Biochemist: The site on our target, a phage tail assembly protein from Lentisphaerota, mixes greasy side chains with charged ones. How does a binder cover such a surface without burying a charge that has no partner? We begin with a 74-residue minibinder.

The target sequence: MAIMFDELVKTTVHIGIGKGKYIEVPMLTVEDFNTFKELQRNLAELNSASDTTELQRIDAIIEGRGKLAAMAAKVMPKELHENLKRMDYPTISMLVMVLCTGKDNSEDDDPEKKTALPSQLA

The starting binder: MSIKMTLDEIIKYLKENKDKHSPNYSYVISQLENIKNEENKDKALDDIKKLAIEAARFGHDDIARLLKELLKSN

A model of the two together, with the target as the first chain:
């Protein structure tokens, strides 16, 4: 029996974009996942460092979200790229994780949370 | 955005541009108005720091940068 590697290897993932719609996009690479893990570790270290100023934390969060949005944009449709830039940190972080690991998640995996507005700032 | 802005100038800017920079600038304006009334300056600065971090985490990069510049000029 011959098994085709491309039939056994998951190369795409389904991403919910709201209103029950899903899109199928290519997965990010193992190198992208290594980059993701390094970004998350670096931000966690910065946030816990006793010599880090609040100004440095603000910059790090903005930069981190920008890098995560850029990673997702490598495979997400161009029409969604501005939405990616506006996603809150937990949401864009979860989206990149899903794009890297290919987990086709539960019914509530909804990575297109657009702008996390007043309810999240309260 | 300029290198220095007062709290009053930031509030005015947000009020004049709220339709351009969706979403809800009204929440941020309300919080800044409350902070403006705070008599303890150290607490006011701390509240501005917390608001800037919230804005950065929730995708309001422009607001976070404005508040950061205010903090730098404290």
């Amino acid at each position: 029996m011959a098994i085709m590697f491309d039939e056994l290897v998951k190369t795409t993932v389904h991403i919910g974009i709201g209103k029950g719609k899903y899109i199928e996009v290519p997965m990010l690479t193992v190198e992208d996942f290594n980059t993701f893990k390094e970004l998350q570790r670096n931000l966690a270290e910065l946030n816990s460092a006793s010599d880090t100023t609040e100004l440095q934390r603000i910059d790090a969060i903005i930069e981190g979200r920008g890098k995560l949005a850029a990673m997702a944009a490598k495979v997400m449709p161009k029409e969604l790229h501005e939405n990616l830039k506006r996603m809150d940190y937990p949401t864009i972080s979860m989206l990149v994780m899903v794009l890297c690991t290919g987990k086709d998640n539960s019914e509530d995996d909804d990575p297109e949370k657009k702008t996390a507005l007043p309810s999240q700032l309260a | 955005m300029s290198i220095k802005m007062t709290l009053d100038e930031i509030i005015k800017y947000l009020k004049e541009n709220k339709d351009k920079h969706s979403p809800n600038y009204s929440y941020v304006i309300s919080q800044l108005e409350n902070i403006k009334n705070e008599e303890n300056k150290d607490k006011a600065l701390d509240d501005i720091k917390k608001l800037a971090i919230e804005a950065a985490r929730f995708g309001h990069d422009d607001i976070a940068r404005l508040l950061k510049e205010l903090l730098k000029s404290n």

Structural biologist: We can judge each change to the binder against the best design so far. All the structures and binding effects I describe are computed predictions, and none is a measurement.

Biochemist: True or false: A56G would boost the binder's predicted affinity.

Structural biologist: False; it goes down. Neither version has a reliable placement on the target, so contacts cannot say why. Position 56 is in the binder's third helix, which a flexible glycine may loosen.

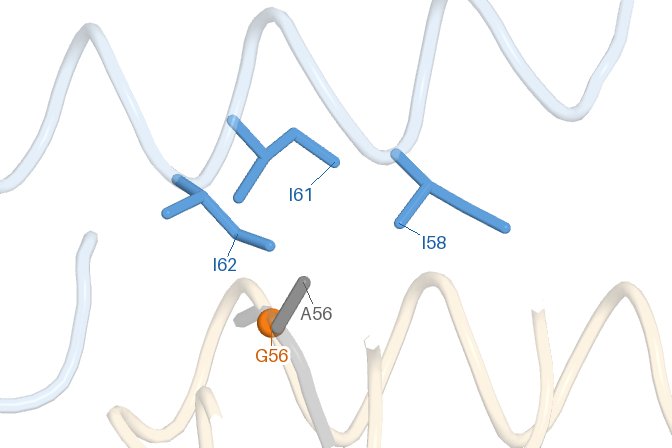
A56G near target I58, I61 and I62, with the old side chain gray, the new one orange and target residues blue. Only one of the repeated predictions is pictured each time, with dashes for its possible hydrogen bonds; the description keeps to bonds found in a majority of the models.

Biochemist: Quick sanity check on Y27F: gain, loss, or wash?

Structural biologist: A predicted wash. Removing this hydroxyl from the second helix leaves the binder's placement unsettled, and the tyrosine stays.

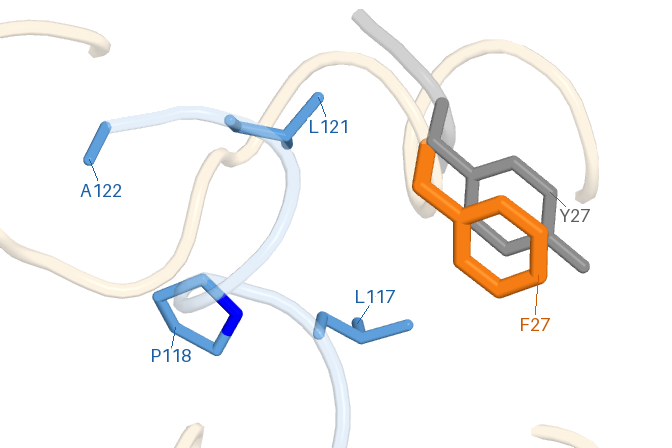
Y27F with target L117, P118, L121 and A122.

Biochemist: Does F58P make the binder less effective?

Structural biologist: Yes, less effective in the prediction. There are no trustworthy contacts to compare, but proline lacks a backbone amide hydrogen and may disturb the end of the third helix.

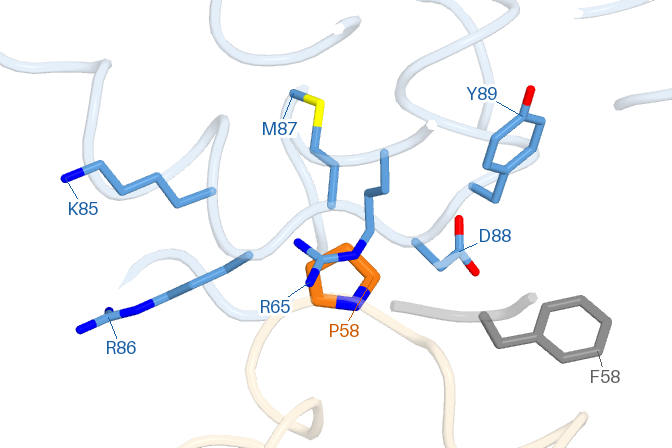
F58P, with the old binder laid onto the new pose, near target R65 and K85 through Y89.

Biochemist: Does it bind better with A56L?

Structural biologist: No, it is predicted to bind worse. Leucine offers more nonpolar surface than alanine, yet no dependable binding arrangement emerges, so the cause is unclear.

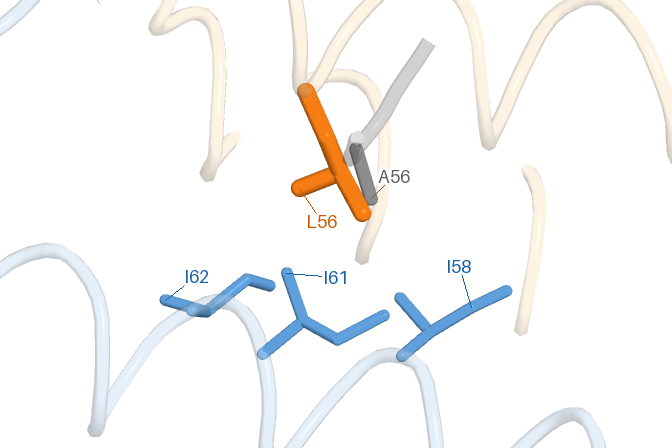
A56L with target I58, I61 and I62.

Biochemist: True or false: A56Y, F58W and D61S together would raise affinity.

Structural biologist: False; computed affinity falls. The third helix gains two bulky aromatics and the fourth loses a negative charge. With the placement still uncertain, I cannot blame any one change. We keep the starting design.

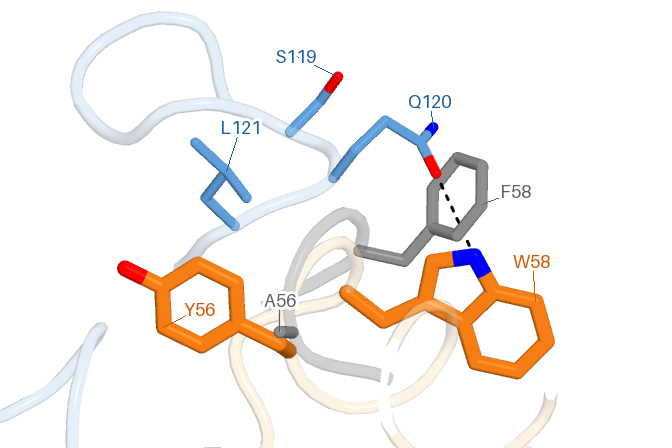
F58W and A56Y, with the old binder laid onto the new pose, near target S119, Q120 and L121.

Biochemist: Is R57I a gain, a loss, or a wash?

Structural biologist: A predicted gain, and the binder now takes up a well-defined position. Its I57, in the third helix, rests against target I61 and makes a backbone-to-backbone hydrogen bond with target Y89. Any such bond needs the chains held close, and isoleucine against isoleucine plausibly does that better than a long, charged arginine. This becomes the best design so far.

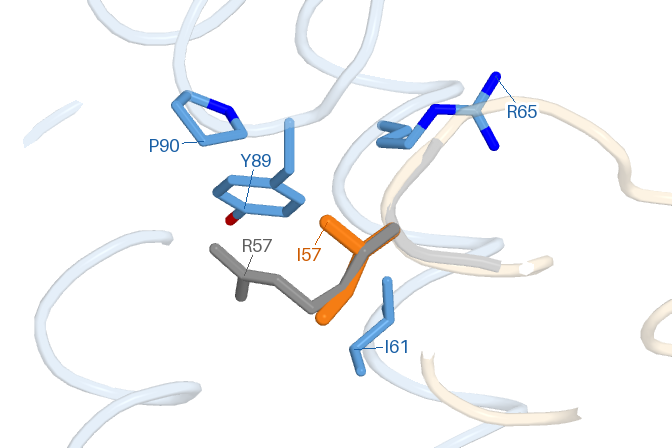
R57I with target I61, R65, Y89 and P90.

Biochemist: Does I53N render the binder less effective?

Structural biologist: Yes, modelled binding weakens. Binder I53, a helical turn from I57, lies against target I58, and with asparagine the placement becomes uncertain again. A polar amide is probably a poor partner for that hydrocarbon side chain.

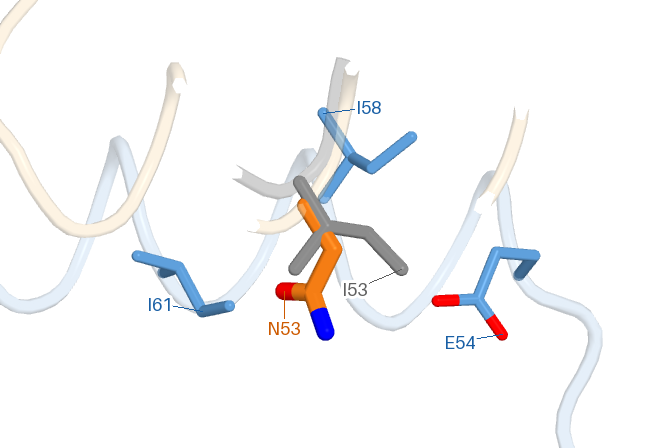
I53N with target E54, I58 and I61.

Biochemist: Is binding better with N24K?

Structural biologist: Yes, predicted binding improves, and we keep it. Binder N24, in the second helix, has no consistent contact, whereas the lysine just reaches target D88. Meanwhile binder F58 loses its close packing against that aspartate. Attraction between opposite charges may help, though so faint a contact is thin evidence.

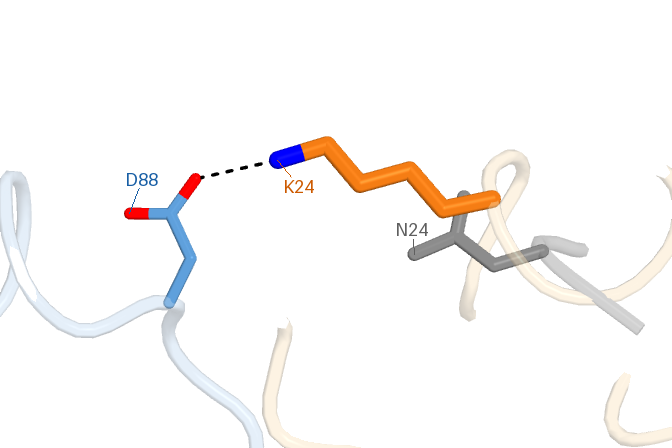
N24K, with the old binder laid onto the new pose, near target D88.

Biochemist: True or false: F58D would boost affinity.

Structural biologist: True, expected affinity rises, and the change carries forward. Both side chains only graze target R86 and D88, and binder K72 loses its packing with target L55, so the contacts do not explain the gain. Aspartate may simply suit these charged surroundings better than a poorly buried ring.

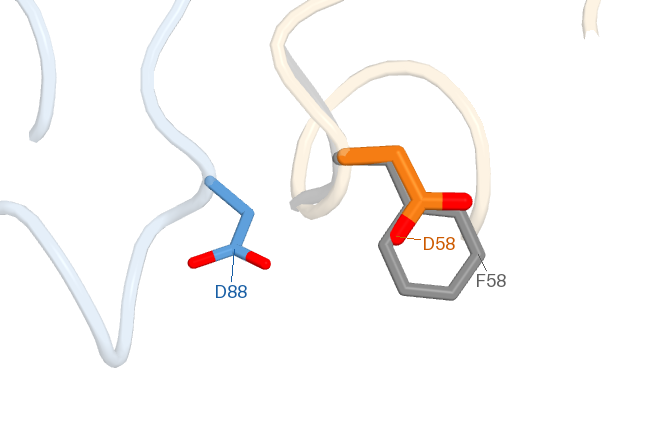
F58D with target D88.

Biochemist: Quick check on L71F: gain, loss, or wash?

Structural biologist: A computed loss. Binder L71, in the fourth helix, sits against target L55, and phenylalanine reaches target I58 as well. Binder K72 regains target L55, while binder K68 shifts its packing from target D59 to I58. The ring may disturb its neighbours' fit enough to outweigh the added contact.

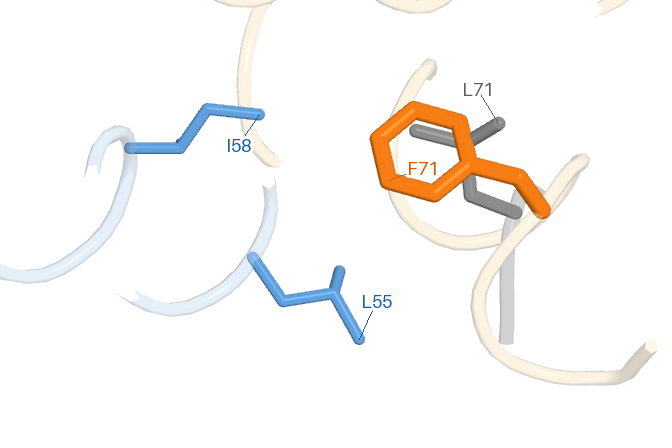
L71F with target L55 and I58.

Biochemist: Does K68R leave the binder less effective?

Structural biologist: Yes, by prediction. Either residue at this fourth-helix position packs against target D59 and forms a salt bridge with it. Arginine also meets target I58, but binder A56 loses contact with target I62. Since the charge is conserved, I suspect the broader arginine head fits less well.

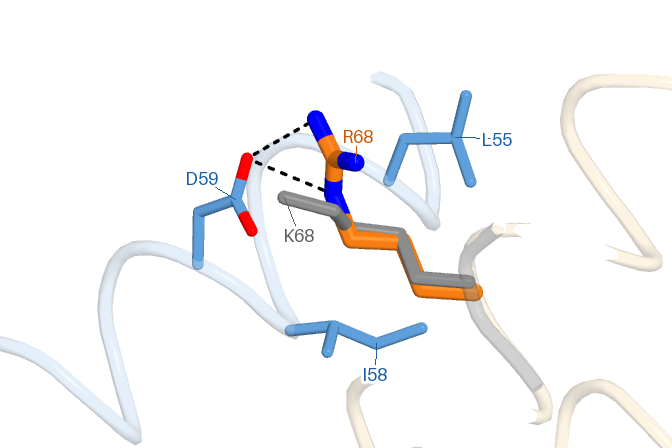
K68R with target L55, I58 and D59.

Biochemist: Does the binder hold the target better with A56V?

Structural biologist: No, it is predicted to do far worse. Binder A56 nestles against target I61 and I62, with its backbone hydrogen-bonded to target R65. With valine, no reliable placement remains. Glycine and leucine also lose in the starting design, so I infer that this position favors something both small and good at forming a helix.

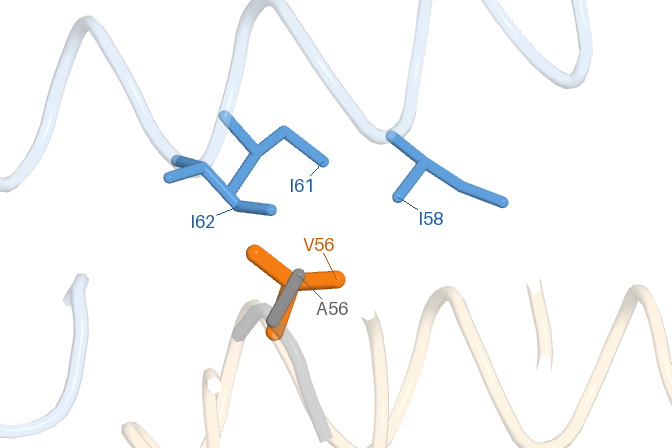
A56V with target I58, I61 and I62.

Biochemist: True or false: A52I would increase affinity.

Structural biologist: False; modelled affinity drops sharply. Binder A52, in the third helix, lies against target I58, and isoleucine leaves the complex ill-defined. There is probably too little room for a branched side chain, however well its greasiness matches.

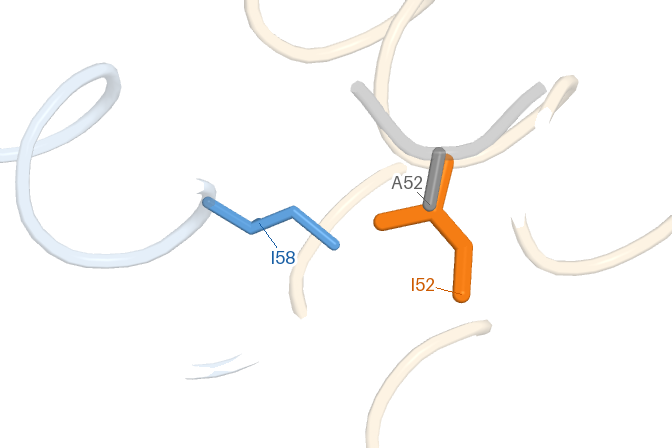
A52I with target I58.

Biochemist: What about the trial combining T6Q, A52G and I53V: gain, loss, or wash?

Structural biologist: A predicted gain, and all three carry forward. Binder position 6, in the first helix, has no lasting target contact either way. Binder G52 only brushes target I58, where alanine packs against it, while V53 keeps that partner and adds target E54. Binder A56 trades target I62 for I58. Smaller side chains may let the helix settle differently, but no change is tested alone, so none gets the credit.

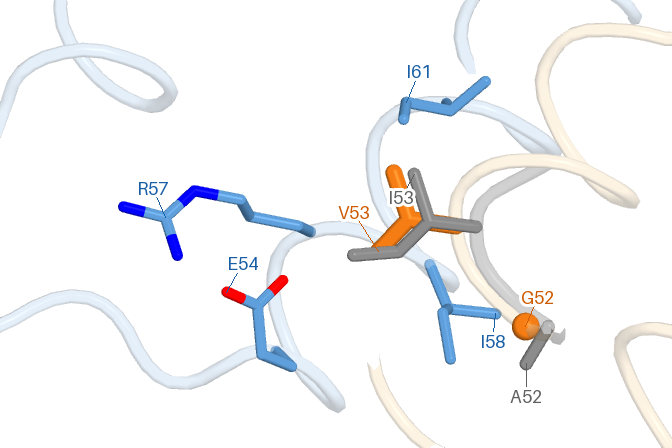
I53V and A52G with target E54, R57, I58 and I61.

Biochemist: Do I57V and G59P together make the binder less effective?

Structural biologist: Yes, far less in the prediction. Beforehand, binder I57 holds target I61 and bonds to the backbone of target Y89, while G59, in the binder's adjoining loop, skims target R65, R86, M87 and D88. Afterwards the placement is unreliable. Valine shortens the reach and proline restricts the turn, and either or both could be responsible.

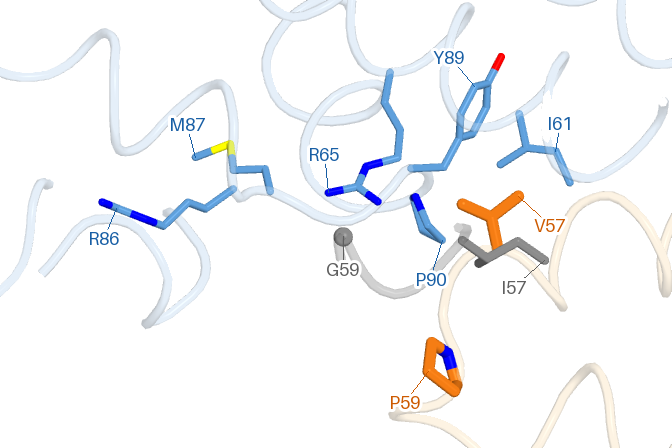
I57V and G59P with target I61, R65, R86, M87, Y89 and P90.

Biochemist: Does it bind better with A64M?

Structural biologist: No, computed binding is far worse. Binder A64, in the fourth helix, lightly touches target I58 and I62, and with methionine the binder has no clear position. A light contact need not mean a cavity waiting to be filled, and the longer side chain probably crowds the interface.

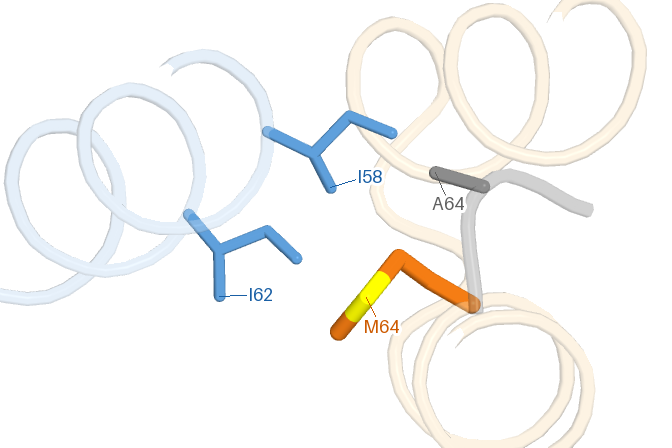
A64M with target I58 and I62.

Biochemist: True or false: K43V would boost affinity.

Structural biologist: False; predicted affinity stays about level. This position lies early in the third helix, where neither residue steadily engages the target. We keep the lysine.

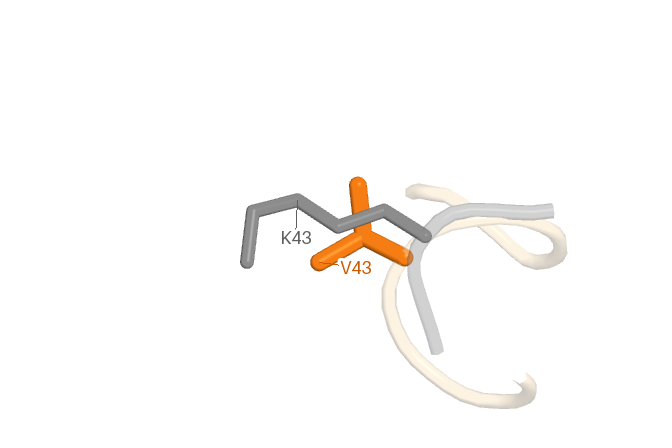
K43V, with no target residue close enough to draw.

Biochemist: And I48V: gain, loss, or wash?

Structural biologist: A wash, as modelled. Neither side chain at this third-helix position makes a persistent target contact, which may be why trimming a carbon matters little. The isoleucine stays.

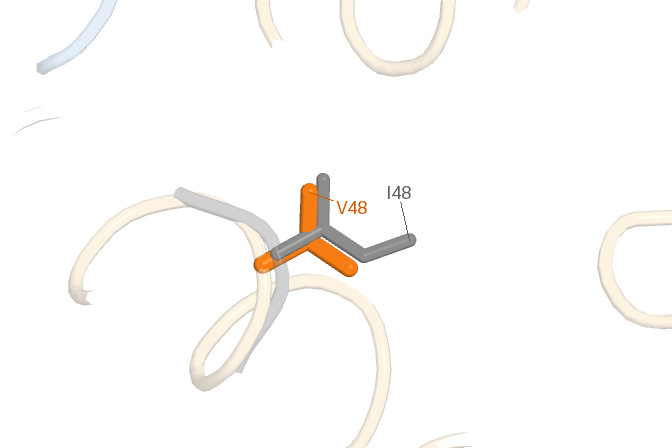
I48V, with no target residue near enough to show.

Biochemist: Do E54Q and L71I render the binder less effective?

Structural biologist: No, it is predicted to be more effective, and both are kept. Binder position 54, in the third helix, loses its charge but has no steady target contact in either form. Binder I71 rests on target L55 as the leucine does, and binder K68 loses its packing against target D59 while keeping the salt bridge. Altered charge or shape could help, but the contacts do not settle which.

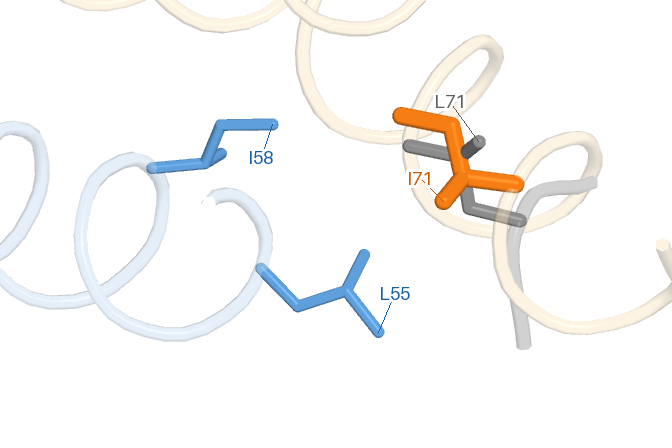
L71I with target L55 and I58.

Biochemist: Which design comes out best overall?

Structural biologist: That one, carrying T6Q, N24K, A52G, I53V, E54Q, R57I, F58D and L71I. It is predicted to bind far better than the start, with a confidently modelled interface.

Its sequence: MSIKMQLDEIIKYLKENKDKHSPKYSYVISQLENIKNEENKDKALDDIKKLGVQAAIDGHDDIARLLKELIKSN

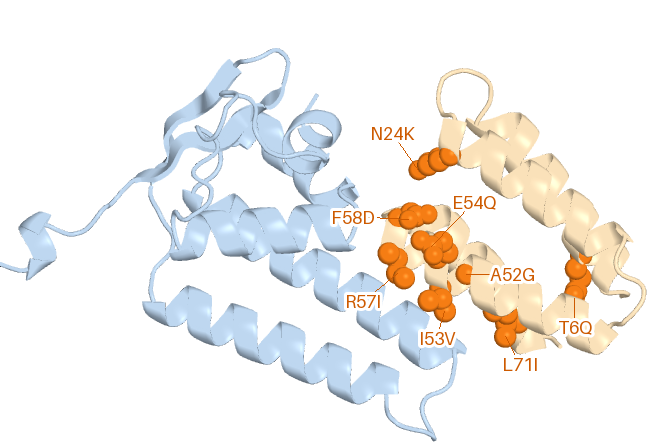
The whole final complex, with the target pale blue, the binder pale orange and side chains that differ from the start as orange spheres.

Biochemist: So what does this target want from a binder?

Structural biologist: The predictions favor two helices fitted closely over the target's nonpolar stripe of L55, I58, I61 and I62. On the binder's third helix, A56 covers target I58 and I61, and I57 also meets target I61. Their backbones hydrogen-bond to target R65 and Y89, respectively. Binder position 53 does well with a branched nonpolar residue, and V53 joins binder K49 against target E54.

On the fourth helix, the predictions favor an aliphatic side chain at 71, which shares target L55 with binder K68 and K72. Binder D61 and the binder's own R65 lie against target I62. Charges find partners beside the stripe, with salt bridges from binder D61 to target R65 and from binder K68 to target D59. Near target D88, the binder fares better with lysine at 24 and aspartate at 58, for less certain reasons.

They disfavor extra bulk at binder positions 52, 56 and 64 most strongly. They also argue against glycine at 56, asparagine at 53, arginine at 68, phenylalanine at 71, and proline at 58 or possibly 59. A close fit appears to count for more here than added greasy surface.